How does a binder grip a site where exposed hydrophobic side chains lie among charged ones? On acyl-CoA-binding protein, leucines, a phenylalanine and alanines share a loop-and-helix surface with acidic residues and an arginine. Here a nanobody is varied against that surface, and each mutant is made from, and compared with, the running best. All structures and binding effects are computed estimates that experiments would have to confirm.

Target sequence: MSNLQAQFEQAQADVKQLTQRPTNDELLSLYALFKQATEGDVHGKRPGLFDLKGGAKYAAWEELKGMSQEDAQTQYVDKVSQLSQVYA

Starting nanobody: EVQLVESGGGLVQPGGSLTLSCAASGFTSEKYIDAWYRQAPGKKRELVAAIDSDGTKGYMDSVKGRFTISRDNAKNSVYLQMNSLRAEDTAVYYCARFSILNPLNPSWGQGTLVTVSS

In silico complex, binder last:
């Protein structure tokens, strides 16, 4: 297991320990980075127009198209670290 | 920030038709959805129809085939054509615009009352 992979797995655990709920924008950013890190570029059917939360998730992930999985892992780790400092 | 003003509501008989208009002004992000919601007395506000920036349209099941949403970009206006109206369509209709990335925080119009009664 690479050091980055271990950091990425630790960040996933750390985000569950935050003392306050992150904003919707922060949660959407974390979701998109997670999907890019684990599944790469956006794929699958775009959610229907009435599925508003699904549409936002798909759109946020789509904005990261072209980012390497390694870069997405790094950015996810950094984001969780920042949130841990704000919401400690 | 966008301002939305609805018009076109009124009293109509069952089976009749009505066109709602929503004039938008002010600043809007590049990727947005325009929508019509409605709220009948004692009920939750519900999404009726939506149109995205690419022109893709969506409708709630009970209005499919009877209602048509459209947009005129030159006039920055959104329309809801309502045909074959039923008593159950009676509600205050609201125009809304929201970012595709932030759909739980729309800009709202003031609402326009549609009454379908014999």
């Amino acid at each position: 297991m690479s050091n980055l992979q271990a950091q990425f797995e630790q960040a996933q655990a750390d985000v569950k320990q935050l003392t306050q709920r992150p904003t919707n924008d922060e949660l959407l950013s974390l979701y998109a980075l997670f999907k890019q890190a684990t599944e790469g570029d956006v794929h699958g059917k775009r959610p229907g127009l009435f599925d508003l939360k699904g549409g936002a998730k798909y759109a946020a992930w789509e904005e990261l198209k072209g980012m390497s999985q390694e870069d997405a892992q790094t950015q996810y780790v950094d984001k969780v670290s920042q949130l841990s400092q704000v919401y400690a | 920030e966008v301002q939305l003003v609805e018009s076109g509501g009124g009293l109509v008989q069952p089976g009749g038709s009505l066109t709602l208009s929503c004039a938008a002004s002010g600043f809007t992000s590049e990727k947005y959805i325009d929508a019509w919601y409605r709220q009948a007395p004692g009920k939750k506000r519900e999404l009726v129809a939506a149109i995205d920036s690419d022109g893709t349209k969506g409708y709630m099941d009970s209005v499919k085939g009877r209602f048509t949403i459209s947009r005129d970009n030159a006039k920055n206006s959104v329309y809801l054509q309502m045909n074959s109206l039923r008593a159950e369509d009676t509600a205050v209709y609201y125009c809304a615009r929201f970012s595709i990335l932030n759909p739980l925080n729309p800009s709202w119009g003031q609402g326009t009352l549609v009454t379908v009664s014999s």

Numbering is sequential along each chain, and residues belong to the nanobody unless marked as the target's.

## K31R

Lys31 in CDR1 has no steady target contact. Does K31R lose affinity?

No, it gains predicted affinity and becomes the running best. Arg31 forms a salt bridge with target Glu62, which seemingly outweighs repulsion from nearby target Arg46. Leu101 also picks up target Leu28.

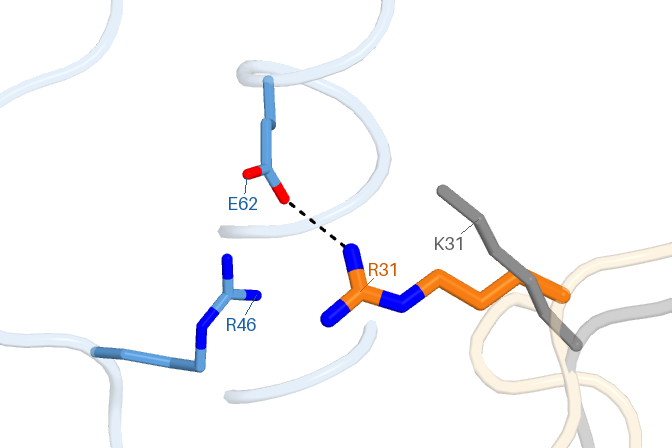
K31R near target Arg46 and Glu62, with the old side chain gray, the new orange and target residues blue. Only one of the repeated predictions is pictured each time, with dashes for its possible hydrogen bonds; the text goes by what most predictions agree on, which may be fewer bonds.

## R31A

Arg31 pairs with target Glu62. What is the expected effect of R31A?

It is expected to diminish binding greatly, and no reliable bound structure emerges. Losing the bridge probably contributes, though the original lysine lacks it too.

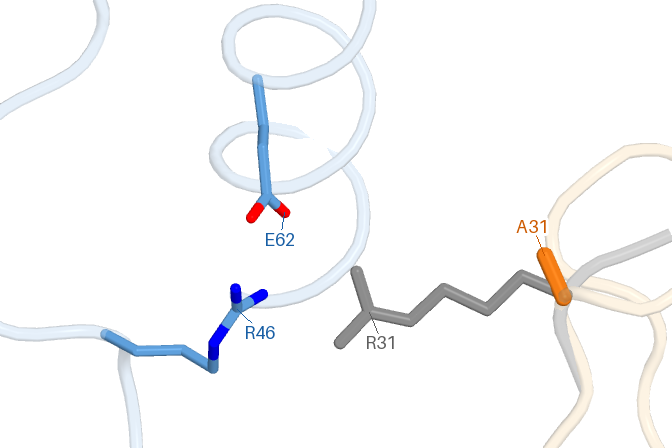
R31A overlaid on the earlier pose, near target Arg46 and Glu62.

## D52Y+T56F+G58Y

In CDR2, Asp52, Thr56 and Gly58 graze target Leu49, and Gly58 also grazes target Phe50. Is binding diminished in D52Y+T56F+G58Y?

Yes, predicted binding falls sharply, and the model cannot place the nanobody confidently. Three added rings may crowd the target loop, but none can be blamed individually.

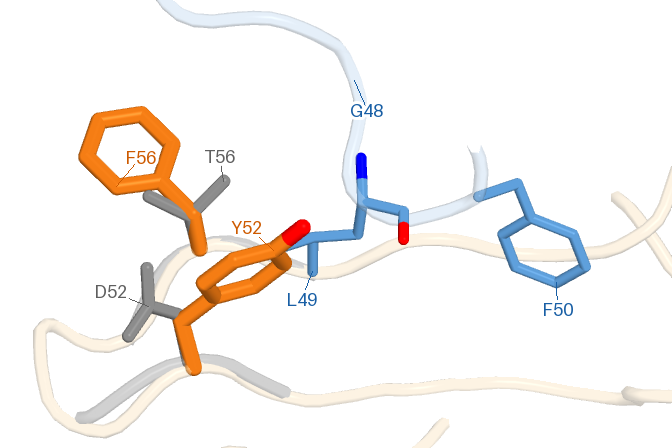
D52Y and T56F overlaid on the earlier pose, near target Gly48, Leu49 and Phe50.

## L101I

Leu101 in CDR3 rests against target Leu28, Ala59 and Ala60. How does L101I change affinity?

It lowers predicted affinity greatly, leaving the binding geometry uncertain. Isoleucine is just as large but branches nearer the backbone, so shape probably matters against these helices.

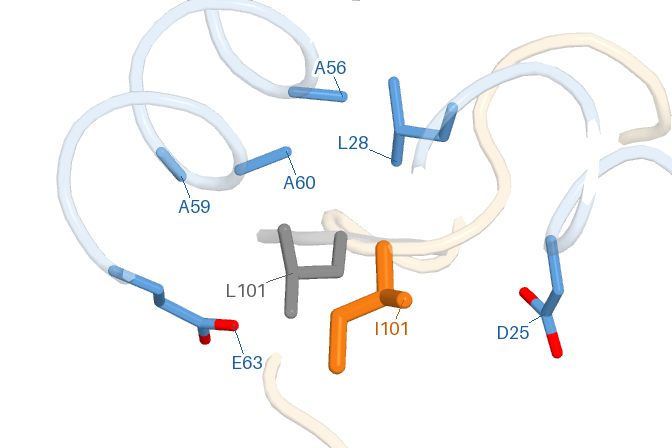
L101I near target Leu28, Ala59 and Ala60.

## A50E+L101N

Ala50 in CDR2 meets target Leu49, while Leu101 covers target Leu28, Ala59 and Ala60. Would A50E+L101N make a poorer binder?

Yes, a far poorer one is predicted, with no dependable pose. Both substitutions put polar groups at hydrophobic contacts, where shedding water is likely costly, though their effects cannot be separated.

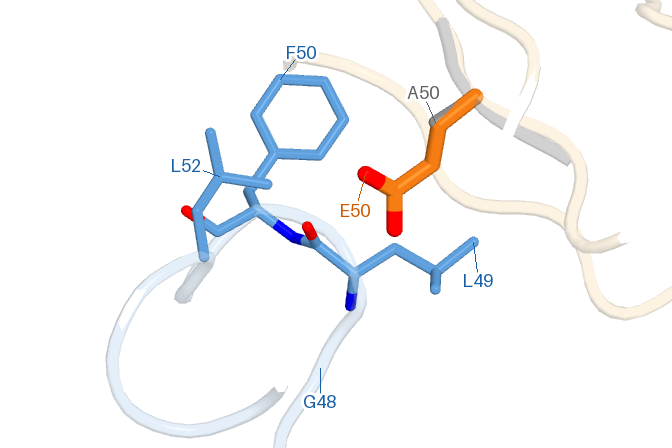
A50E overlaid on the earlier pose, near target Leu49, Phe50 and Leu52.

## L101V

Does L101V, which shortens the side chain touching target Leu28, Ala59 and Ala60, lose affinity?

Yes, much of the computed affinity is lost, and no convincing complex forms. Valine shares isoleucine's early branch and has less reach, so it probably fits this patch poorly too.

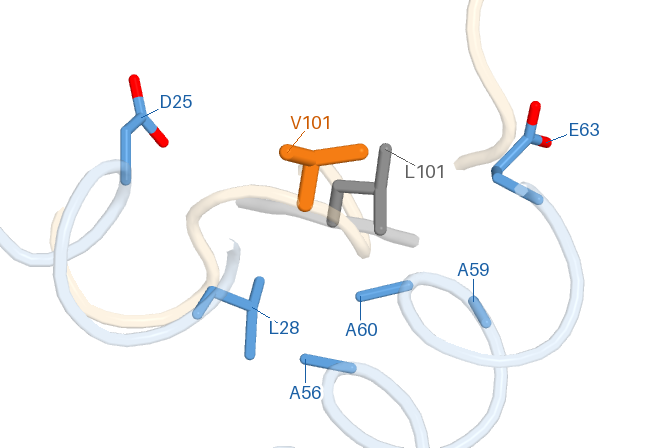
L101V near target Leu28, Ala59 and Ala60.

## L101Y

What should be expected of L101Y, which replaces that same leucine on target Leu28, Ala59 and Ala60?

Binding is expected to weaken. Tyr101 keeps target Ala59 and both contacts and hydrogen-bonds to target Glu63, but gives up target Leu28 and Ala60. Arg31's salt bridge also disappears, and the new bond apparently cannot repay these losses.

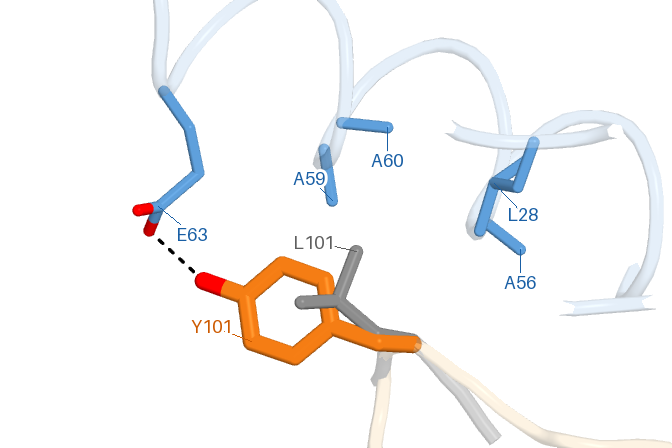
L101Y near target Leu28, Ala59, Ala60 and Glu63.

## Y59F

Tyr59 in CDR2 only brushes target Phe50. Is binding diminished in Y59F?

No, modelled binding is about the same, and the running best keeps tyrosine. Phe59 makes the same faint contact, suggesting that the hydroxyl matters little, although Leu101 slips off target Leu28.

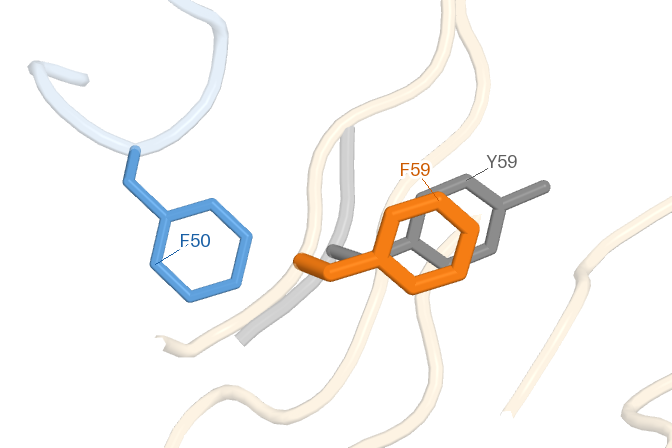
Y59F beside target Phe50.

## E30R+G58D

Glu30 in CDR1 has no lasting target contact, and Gly58 skims target Leu49 and Phe50. How does E30R+G58D change affinity?

It raises predicted affinity, and both substitutions carry forward. Asp58 now lies against both loop residues, while Arg30 remains unengaged. The added packing is a plausible cause, but the charge reversal at position 30 could also contribute.

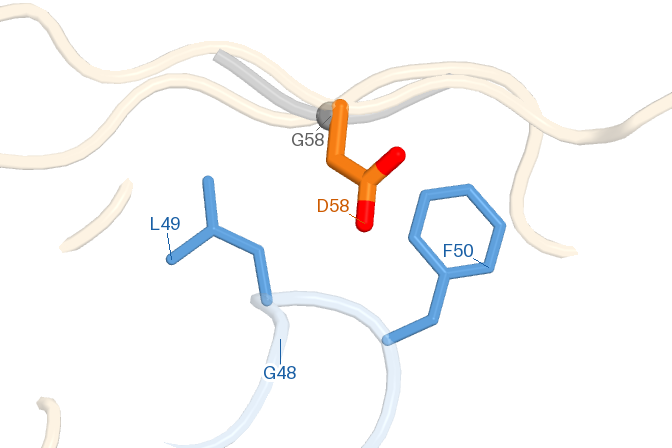
G58D beside target Gly48, Leu49 and Phe50.

## D52F

In the running best, Asp52 now presses against target Leu49. Suppose D52F were present: would the binder be poorer?

Yes, far poorer by prediction, with no trustworthy pose. A ring might seem a natural partner for leucine, but there may be too little room for one.

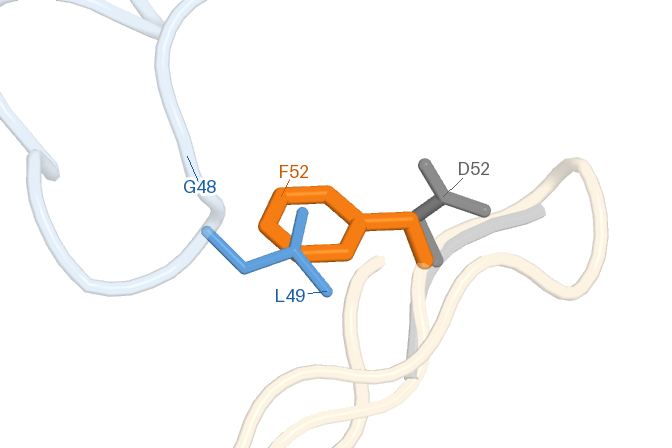
D52F overlaid on the earlier pose, near target Gly48 and Leu49.

## I100R

Ile100 in CDR3 sits on target Ala59. Does I100R lose affinity?

Yes, predicted affinity drops. Arg100 retains that contact but approaches target Arg46, so repulsion between positive charges is the likely cost. Ile33 gains packing against target Leu49 without rescuing the mutant.

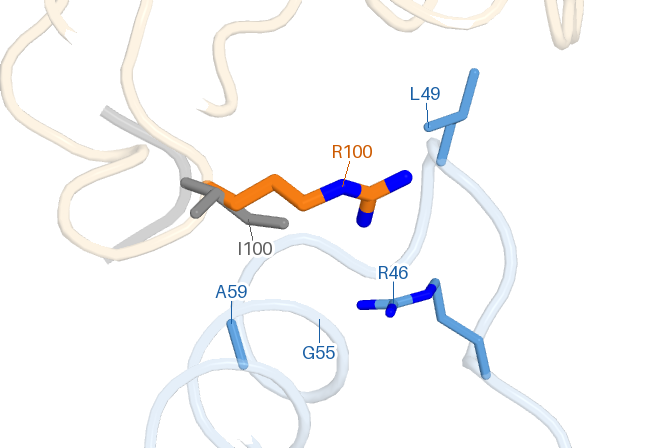
I100R near target Arg46, Leu49 and Ala59.

## I33V+F98W+L104D

Ile33 in CDR1 grazes target Leu49; in CDR3, Phe98 leans on target Leu52 and Leu104 brushes target Asn24. What is the expected effect of I33V+F98W+L104D?

It is expected to enhance binding, and all three carry forward. Val33 still grazes target Leu49, Trp98 keeps target Leu52, and Asp104 hydrogen-bonds to target Asn24. A broader ring and a polar partner for the amide may both help, but no substitution is tested alone.

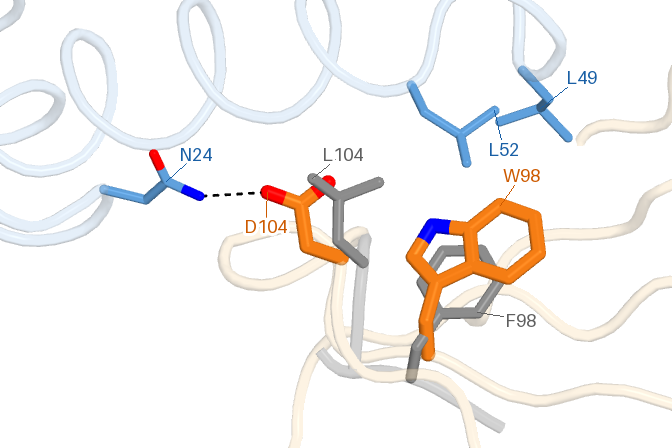
F98W and L104D near target Asn24, Leu49 and Leu52.

## D52N+D58E

Asp52 and Asp58 both contact target Leu49, and Asp58 also meets target Phe50. Is binding diminished in D52N+D58E?

Yes, it is predicted to diminish. Those contacts persist, and Glu58 even adds packing against target Gly48 and a hydrogen bond to the backbone of target Leu49. The contacts do not explain the loss.

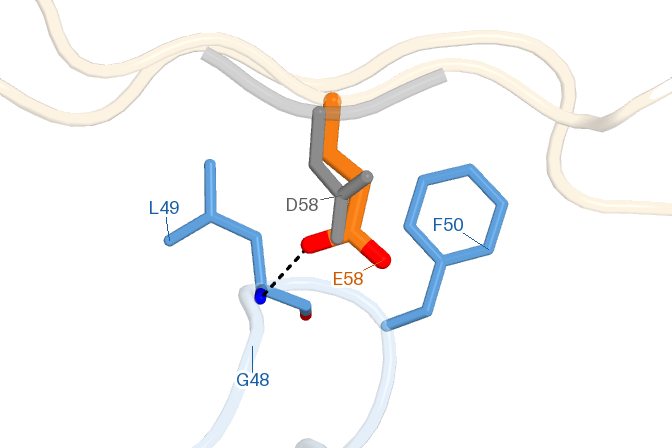
D58E beside target Gly48, Leu49 and Phe50.

## Y32Q+N105R+P106I

Tyr32 in CDR1 and Asn105 and Pro106 in CDR3 have no regular target partners. How does Y32Q+N105R+P106I change affinity?

It leaves computed affinity roughly unchanged and is not kept. Gln32 and Arg105 find no steady partner, and Ile106 only skims target Leu52, so the interface probably changes little.

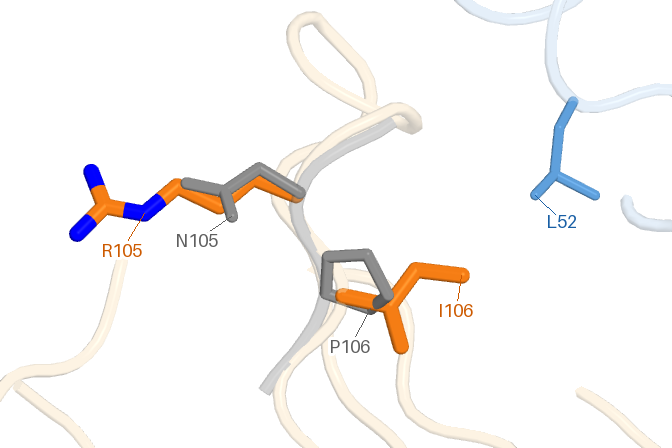
P106I and N105R, shown with target Leu52.

## R31Y+Y32Q+I100R

Arg31 bridges to target Glu62, Tyr32 is unengaged, and Ile100 covers target Ala59. Would R31Y+Y32Q+I100R give a poorer binder?

Yes, a far poorer one in the model. Tyr31 contacts and hydrogen-bonds to target Glu63, which Leu101 now touches too, and Val33 settles against target Leu49. But the salt bridge is gone, and Arg100 sits near target Arg46 without holding target Ala59. Together these costs probably outweigh the gains.

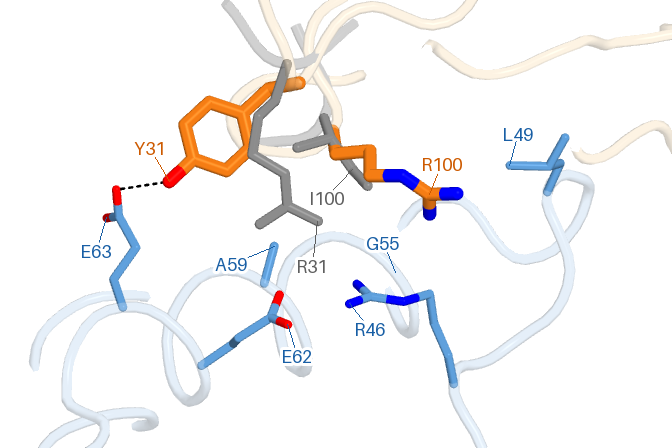
I100R and R31Y near target Arg46, Ala59, Glu62 and Glu63.

## T56V+N102A+N105R

Thr56 lightly touches target Leu49, while Asn102 and Asn105 in CDR3 make no steady contact. Does T56V+N102A+N105R lose affinity?

No, it gains predicted affinity and becomes the running best. Arg105 forms a salt bridge with target Asp25, and Leu101 regains target Leu28, while Val56 and Ala102 add no contacts. The bridge may help, but its absence in Y32Q+N105R+P106I suggests that it depends on the accompanying residues.

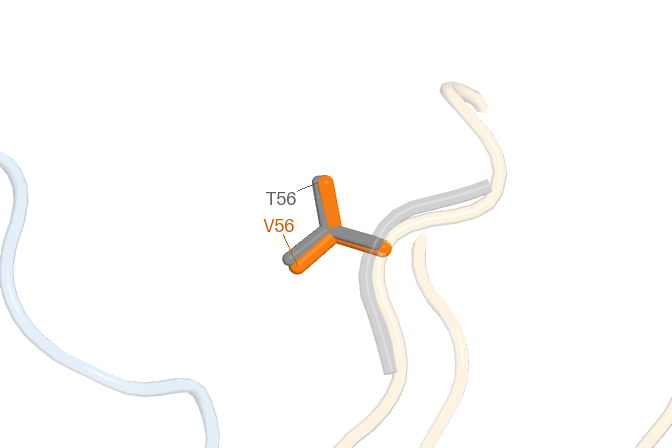
T56V, with no target residue close enough to be drawn.

## P106I

Pro106 still has no consistent target contact. What is the expected effect of P106I alone?

Essentially none is expected, and proline stays. Ile106 again just grazes target Leu52, apparently too lightly to matter.

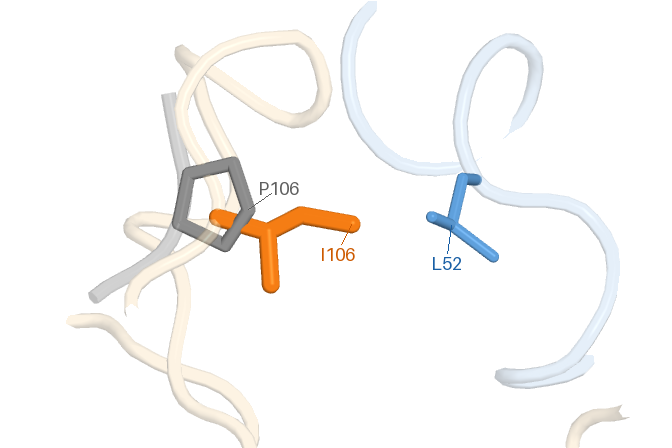
P106I near target Leu52.

## D52E+Y59S+W98S

Asp52 rests on target Leu49, Tyr59 brushes target Phe50, and Trp98 covers target Leu52. Is binding diminished in D52E+Y59S+W98S?

Yes, predicted binding is greatly diminished. Ser98 loses target Leu52, Glu52 only grazes target Leu49, and Asp58 loses its packing there. Ser59 still brushes target Phe50, which Ala50 now contacts. Poorer coverage of both target leucines probably explains the fall, though no single substitution is isolated.

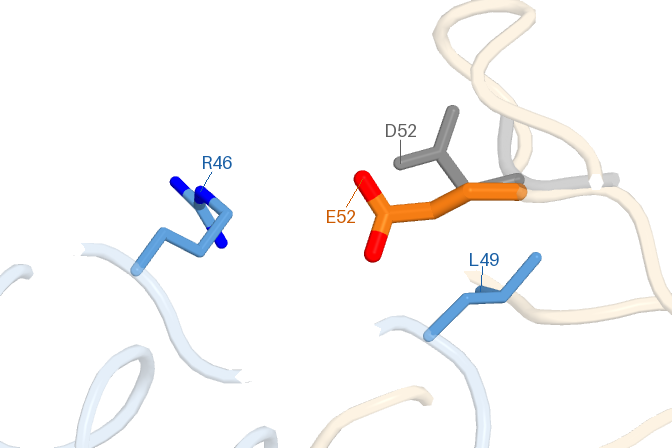
D52E near target Arg46 and Leu49.

## Which design comes out best?

The best carries E30R+K31R+I33V+T56V+G58D+F98W+N102A+L104D+N105R. It is predicted to bind far better than the starting nanobody, with a confidently modelled interface.

Its sequence: EVQLVESGGGLVQPGGSLTLSCAASGFTSRRYVDAWYRQAPGKKRELVAAIDSDGVKDYMDSVKGRFTISRDNAKNSVYLQMNSLRAEDTAVYYCARWSILAPDRPSWGQGTLVTVSS

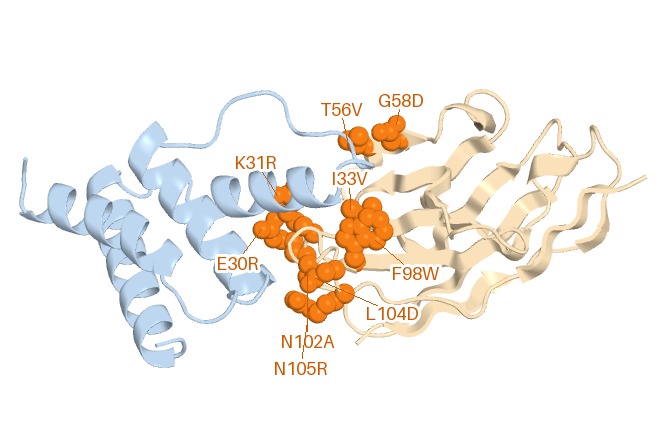
The whole final complex, with the target pale blue, the binder pale orange and side chains that differ from the start as orange spheres.

## What does this target want from a binder?

The predictions favor a closely fitted, largely hydrophobic center. On the helices, Leu101 covers target Leu28, Ala59 and Ala60, and outperforms isoleucine, valine and tyrosine. Ile100 supplies a nonpolar partner for target Ala59, an aromatic ring at position 98 meets target Leu52, and Pro103 spans target Leu52 and Ala56. On the loop, framework Leu47 and Met60 hold target Phe50, while compact Ala50, Asp52 and Asp58 fit around target Leu49.

At the rim, the favored designs pair Arg31 with target Glu62, Asp104 with target Asn24 and Arg105 with target Asp25, although only Arg31's benefit is isolated. The predictions argue against a bulky ring at position 52, a positive charge at position 100 near target Arg46, and polar replacements at the hydrophobic contacts. An extra hydrogen bond alone does not guarantee better predicted binding.